# Antibody Fv variants against an MmcQ/YjbR family protein

Target, an MmcQ/YjbR family DNA-binding protein from the Terrabacteria group: MTYERFRRLCLAQPEAEQVETWGEATFRVRGRIFAIASPEGQSVSLKASLDDQAGLVAMDPKTFSPSAYTGRFGWVRVRLAGLGVELGEKLVRNAWERTAPRRLVGQNARRR

Starting Fv (each chain numbered sequentially; H: marks heavy, L: light, and target residues have no prefix): VH: EVQLVESGGGLIQPGGSLRLSCVVSGFTVSSYAMSWIRQAPGKGLEWVSVIYRKGKTKYADSVKGRFTISRDSSQNTLYLQMNSLRAEDTAVYYCARIFLIIDAWGQGTLVTVSS VL: DIQMTQSPSPLSASVGDRVTITCQASQDIRSILNWYQQKPGKAPKLLIHDAADLAAGVPSRFSGSGSGTDFTFTISSLQPEDIATYYCQQIYKYTLTFGGGTKVEIK

A model of the two together, with the target as the first chain:
Amino acid sequence: MTYERFRRLCLAQPEAEQVETWGEATFRVRGRIFAIASPEGQSVSLKASLDDQAGLVAMDPKTFSPSAYTGRFGWVRVRLAGLGVELGEKLVRNAWERTAPRRLVGQNARRR
Amino acid sequence: EVQLVESGGGLIQPGGSLRLSCVVSGFTVSSYAMSWIRQAPGKGLEWVSVIYRKGKTKYADSVKGRFTISRDSSQNTLYLQMNSLRAEDTAVYYCARIFLIIDAWGQGTLVTVSS
Amino acid sequence: DIQMTQSPSPLSASVGDRVTITCQASQDIRSILNWYQQKPGKAPKLLIHDAADLAAGVPSRFSGSGSGTDFTFTISSLQPEDIATYYCQQIYKYTLTFGGGTKVEIK
């Protein structure tokens, strides 16, 4: 997956916005961060759980590793070159769902 | 394992110069924003300088024009060149890796500026 | 520069007390605020990131809240091992600023 594809997936989430923080693109919903991407970077970081992080790392350790941004709390680092579009869409949506207010998550689920 | 080891601190007279080094391991020094943070004895934490991944630098107003942050990827080392040192520059200087949080700290190196 | 005003500056409390520390930013920093604990002779330790998210291994008696300019850090029941200085820290956009610190002491 390319950086621009990843950026578009993040911004497609309901009420998502991009906020630059120290040269990193941070993606936020209602002010809360769910993803980080460097414009020139080959890697991104996504909010997940410790269980999901462990599973992703076990499945593909070349693509997935703990993030430097709170990786000890389940944030996962993802090499974009190893990330397929379908899994990427799922991971971005899951990161958004873990971050957004419960009411907004419920509204999004009804639209699907 | 991520490690940051500062060195180069010591006793220096006002107006003097000193260069601090921070050797990093477990990552490439240019892959993250890197910062110097200081703490005067008995005082709070003070941000000093940053070098971003792309090489742009910024400085606190208290050190601007006197201090220079730099890095050398071949030696995996961060530097702080400190010129025109003043008594108020006396502090423990920490090397820090930044990824939206201060993700890792060194142990610090003491700089004492005294006549 | 974004200024961070932290209060109270020193704080004295008994074991079991609820401790509250506030931090005010000079401009809207969204939720881009961290809380650190520093014990004497040690480097600071991250407790809370993004205003309210606890770091791994941090006891649940610690919490954070707030957004915009006003932020609160709470210890619900103070323990002897919580003697430390606490700092808020913003990292909004291109600057990094610490609050002045709050030294917490046991009576």

All structures and binding effects here were predicted rather than measured, and experiments might show otherwise.

1. Following H:R97K + H:L100S + L:Y94W, the binder was predicted to bind less tightly than its parent, the starting design. H:L100 in CDR-H3 had packed against T21, T26, I36 and Y69, whereas serine only grazed the target. L:W94 traded a hydrogen bond to E20 for contact with W22 and G23, and H:K97 made no lasting contact. Lost hydrophobic packing may have contributed, and the parent was kept.

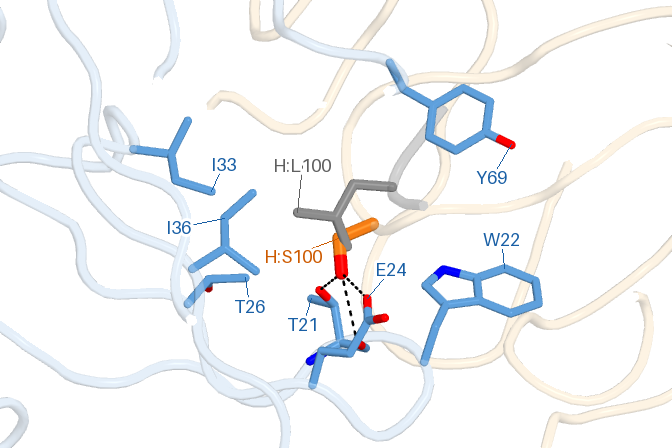
H:L100S near T21, T26, I36 and Y69, with the old side chain gray, the new one orange and target residues blue. Dashes in these pictures mark polar contacts in a single prediction; a bond that most other predictions lack is treated as absent in the text.

2. The set H:K58Y + H:I98T + L:A55G underperformed the parent in predicted binding and was dropped. In the parent, H:I98 lay against W22 and L:A55 against F73, while H:K58 had no steady partner. The variant could not be placed reliably, so its contacts offered no explanation.

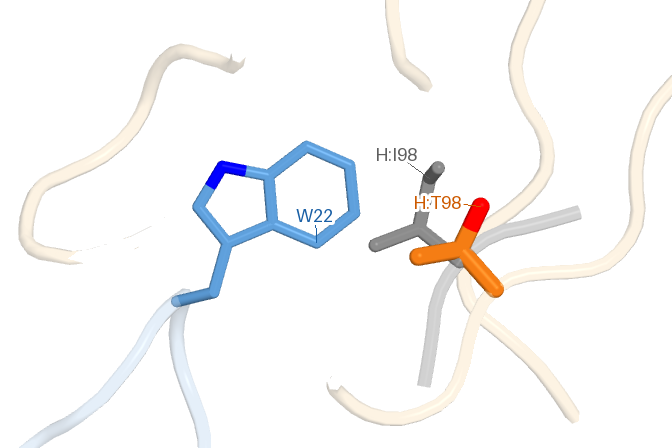
H:I98T beside target W22.

3. The H:A33F + H:I98T + L:I91L variant seemed, as modelled, to bind more strongly, and became the parent. All three positions kept their contact with W22, a target loop residue. The larger H:F33 in CDR-H1 also reached E24, L:L91 reached T21, and the backbones of H:F33 and H:T98 hydrogen-bonded to Y69. Fuller packing around the W22 loop probably outweighed a few losses elsewhere, though no single change could be credited.

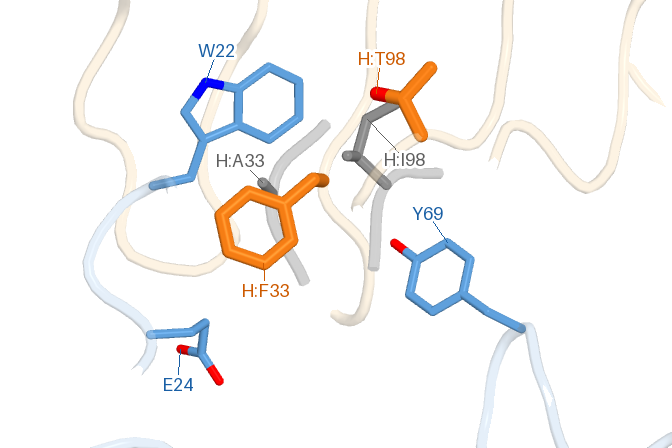
H:A33F + H:I98T with W22, E24 and Y69.

4. When H:Y52E + H:D103S + L:D53Y was applied, predicted binding fell sharply, and the parent stayed. H:Y52 had rested on W22 and H:D103 on Y69, while L:D53 in CDR-L2 had formed salt bridges with R32 and K47. Tyrosine could not supply that negative charge, but without a dependable pose the cause remained uncertain.

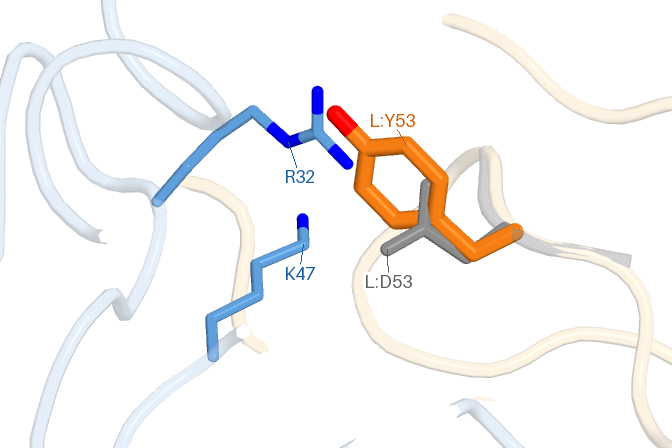
L:D53Y near R32 and K47, with the variant laid onto the parent's pose.

5. Following L:I32S, the binder was expected to bind more tightly, and the change was carried forward. This CDR-L1 position went from nonpolar contact with R28 to a hydrogen bond with it, and neighboring L:S31 regained a hydrogen bond to the G31 backbone. A small polar group apparently suited the arginine better than a branched hydrocarbon.

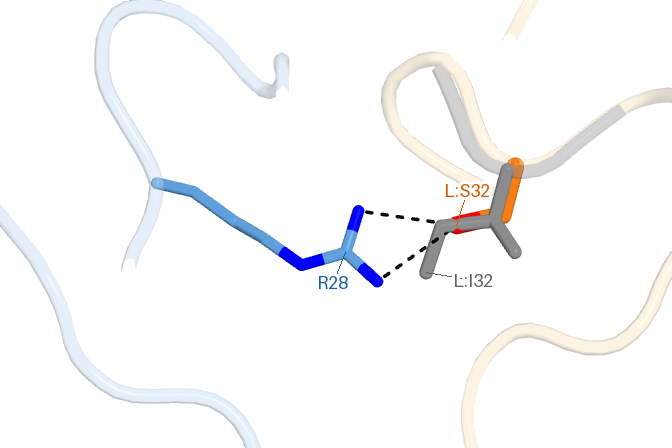
L:I32S beside target R28.

6. L:Y92F roughly matched the parent in predicted binding and was not adopted. Either ring at this CDR-L3 position lay against V19 and R28, and the binder backbone kept its hydrogen bond to T21. Some contacts shifted elsewhere, but the hydroxyl appeared to add little.

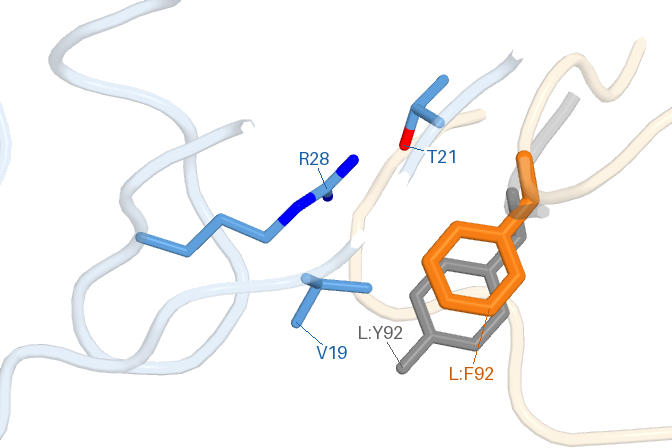
L:Y92F with V19, T21 and R28.

7. The L:S32Y variant appeared in the prediction to bind far less strongly than the parent. Tyrosine still hydrogen-bonded to R28 and also packed against it, but L:Y92 lost its own R28 contact and L:D50 a backbone hydrogen bond to R32. The bulky ring may have displaced its neighbors, and serine was retained.

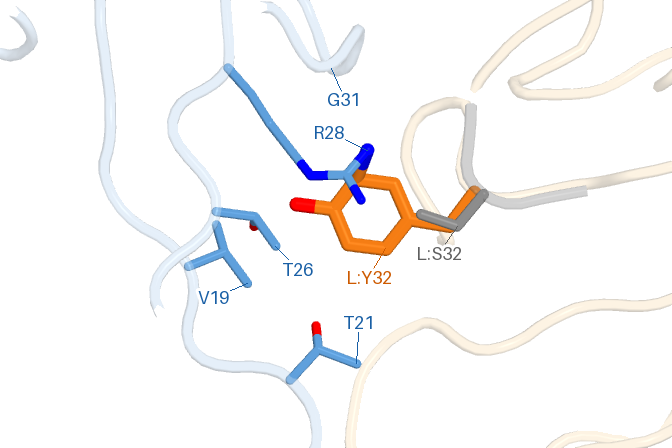
L:S32Y among V19, T21, T26, R28 and G31.

8. With H:Y32E + H:F33K + L:D53G applied, computed binding went down, and the set was discarded. H:E32 lost the tyrosine's packing against A68 and Y69, and L:G53 lost the salt bridges to R32 and K47. H:K33 still lay against W22, bonded to its backbone and paired with E24, but these new polar contacts apparently did not make up for the losses.

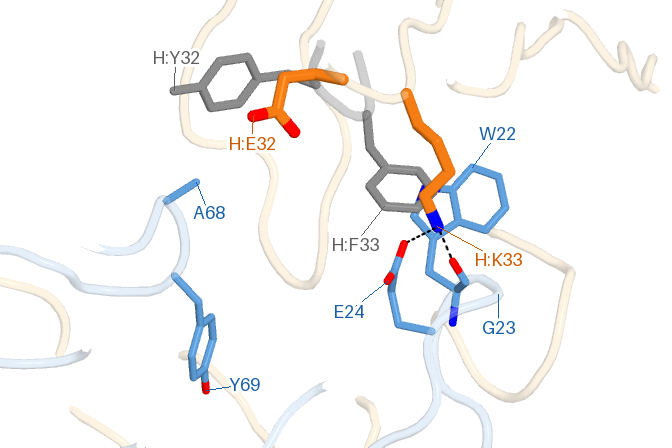
H:Y32E + H:F33K near W22, E24, A68 and Y69.

9. Following H:F33T, the binder was predicted to bind much less tightly, so phenylalanine stayed. Threonine kept the W22 contact and the backbone bond to Y69 but no longer reached E24. Nearby, H:T98 lost its bond to Y69 and H:F99 its contact with T21. This lone change suggested that the large ring both filled space and supported CDR-H3.

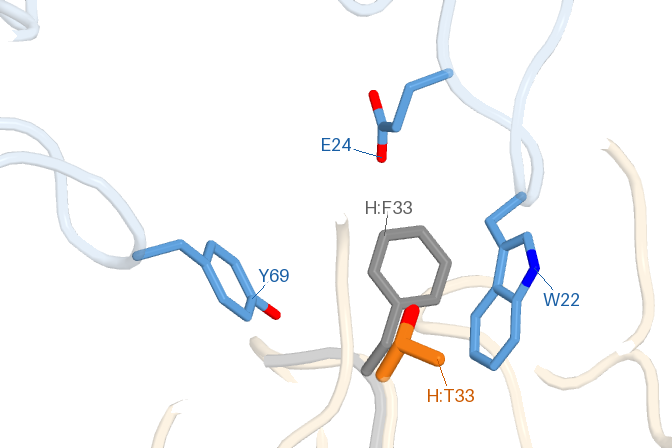
H:F33T with W22, E24 and Y69.

10. The set H:K54N + H:I101Y + L:S32D fell short of the parent in modelled binding and was not kept. L:D32 turned the hydrogen bond with R28 into a salt bridge, but H:N54 gave up a salt bridge with E40. H:Y101 touched F73 alone, where isoleucine had spanned Y69 and F73, and H:F99 came away from T21 and I36. The heavy-chain losses plausibly exceeded any gain.

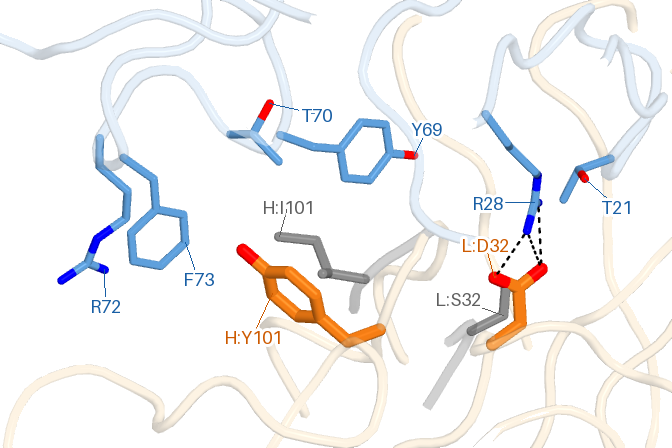
H:I101Y + L:S32D near R28, Y69, T70 and F73.

11. The H:Y32L + L:T95P variant seemed, by prediction, to bind far less strongly, and the parent stood. H:Y32 had covered A68 and Y69, while L:T95 in CDR-L3 had only brushed W22. Leucine removed an aromatic ring and proline could have reshaped the loop, but no reliable structure emerged to support either idea.

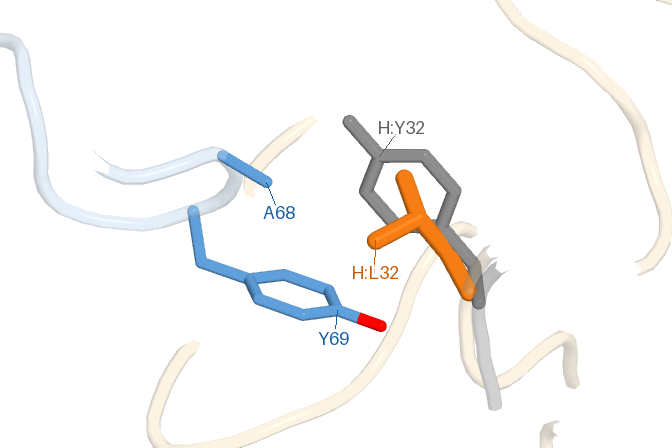
H:Y32L beside A68 and Y69.

12. When H:D103R + L:D53T + L:L96F was applied, expected binding dropped steeply, and the set was rejected. It reversed a charge beside Y69, removed the acid paired with R32 and K47, and enlarged a side chain resting on W22. Any of these might have mattered, as the variant's placement was uncertain.

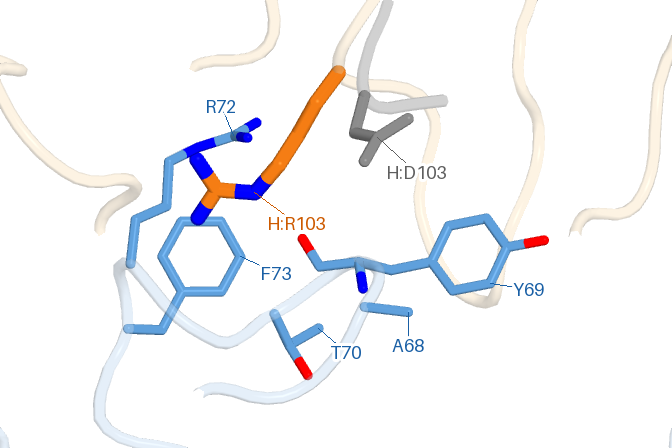
H:D103R near Y69, R72 and F73, with the variant superimposed on the parent's pose.

13. Following H:D103T, the binder was computed to bind much less tightly, and aspartate was retained. Both side chains packed against Y69, so the direct contact did not explain the drop. However, H:F33 and H:T98 both lost their backbone bonds to Y69, suggesting that this CDR-H3 aspartate helped organize the site.

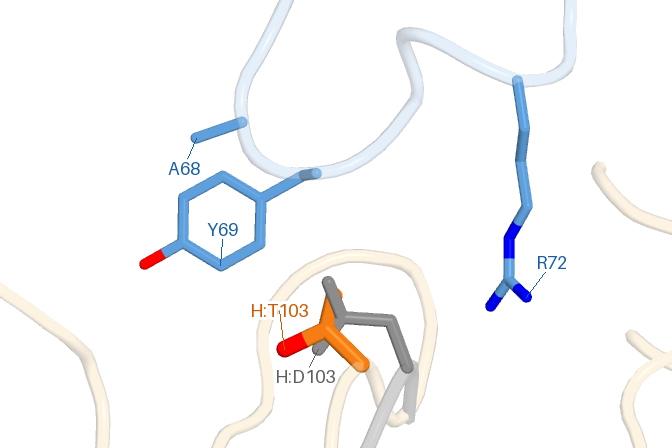
H:D103T with A68, Y69 and R72.

14. The pair H:Y52L + L:Y94N outperformed the parent in predicted binding and replaced it. H:L52 in CDR-H2 packed against W22 as tyrosine had, and L:N94 kept the backbone hydrogen bond to W22. H:K58 now also reached W22, and L:D50 bonded to the I33 backbone. The smaller side chains may have allowed a closer fit, though their effects were not separated.

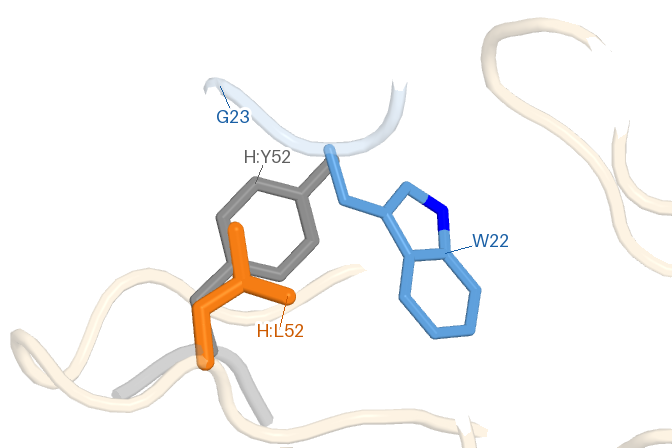
H:Y52L beside W22 and G23.

15. The H:F33L + H:R97K + L:S32D variant appeared, as modelled, to bind far less strongly and was dropped. H:K97 gained Y69 packing and a bond to the A68 backbone, and L:D32 formed a salt bridge with R28. Yet H:L33 did not reach E24, and H:W47, H:K58 and H:T98 all lost their packing against W22. A looser enclosure of that tryptophan was a plausible cause.

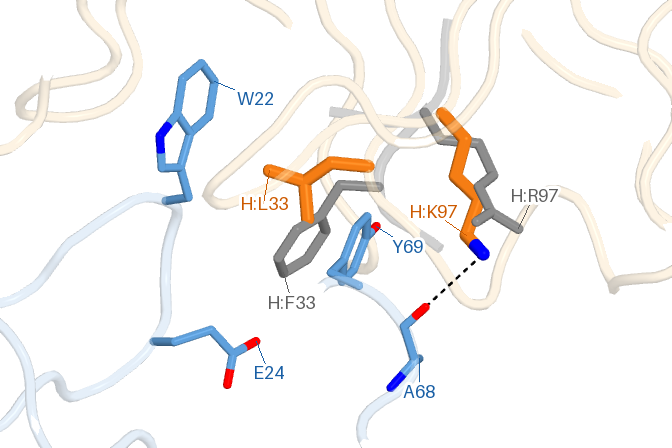
H:F33L + H:R97K with W22, E24, A68 and Y69.

16. With H:K58Y + H:L100V + L:S31A applied, predicted binding went up, and all three changes were kept. H:Y58 offered W22 an aromatic ring in place of a flexible lysine. L:A31 hydrogen-bonded to G31 backbone to backbone and packed against G31 as well as R32. H:V100 only skimmed the target, where leucine had lain against T21, I33 and I36, so the gain may have come from the other two changes, though neither was tested alone.

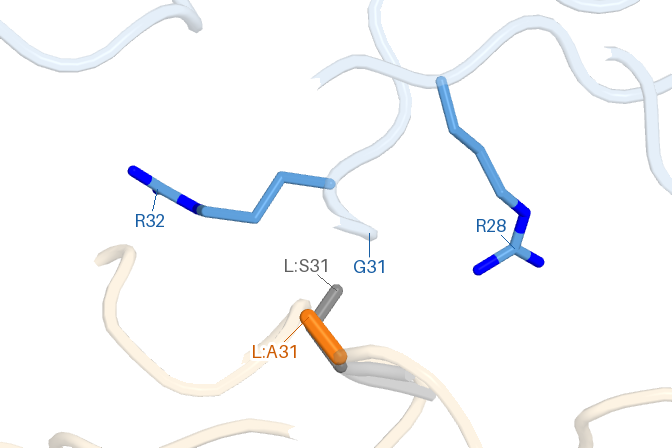
L:S31A with R28, G31 and R32.

Variant 16 was the best design overall, with a confidently modelled interface and far better predicted binding than the start. It carried H:A33F + H:Y52L + H:K58Y + H:I98T + H:L100V + L:S31A + L:I32S + L:I91L + L:Y94N. Both H:K58Y and H:I98T had first appeared in the unsuccessful variant 2, so a losing set did not rule out its members.

Final Fv: VH: EVQLVESGGGLIQPGGSLRLSCVVSGFTVSSYFMSWIRQAPGKGLEWVSVILRKGKTYYADSVKGRFTISRDSSQNTLYLQMNSLRAEDTAVYYCARTFVIIDAWGQGTLVTVSS VL: DIQMTQSPSPLSASVGDRVTITCQASQDIRASLNWYQQKPGKAPKLLIHDAADLAAGVPSRFSGSGSGTDFTFTISSLQPEDIATYYCQQLYKNTLTFGGGTKVEIK

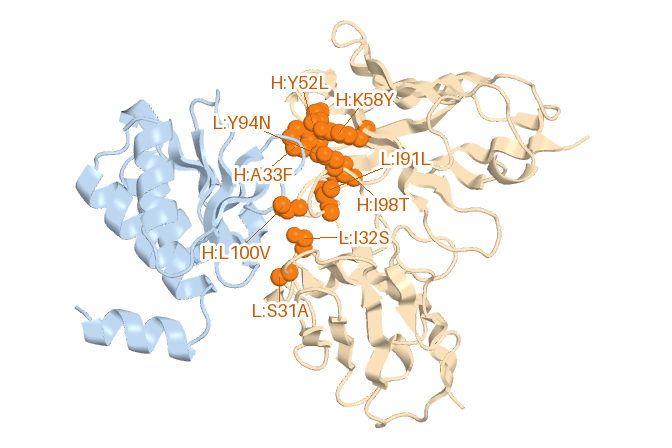
The final complex, with the target pale blue, the binder pale orange and side chains that differ from the start as orange spheres.

The predictions favored a binder that enclosed target W22 in mostly aromatic and aliphatic side chains: H:F33, H:W47, H:V50, H:L52, H:Y58, H:T98, L:L91 and L:L96. Position H:33 did best with a large ring that also reached E24. Around Y69, they favored packing from H:Y32, H:F99 and H:I101, backbone bonds from H:F33 and H:T98, and aspartate at H:103. The target's charged residues were best met by a small polar L:S32 at R28, acidic L:D50 and L:D53 at the R32/K47 patch, and basic L:R30, H:R53 and H:K54 at E17, E24 and E40, respectively.

The clearest things to avoid, each predicted from a single change, were a bulky tyrosine at L:32 and threonine at H:33 or H:103. Every variant lacking the H:Y32 ring or the L:D53 charge also had weaker predicted binding, although always alongside other changes.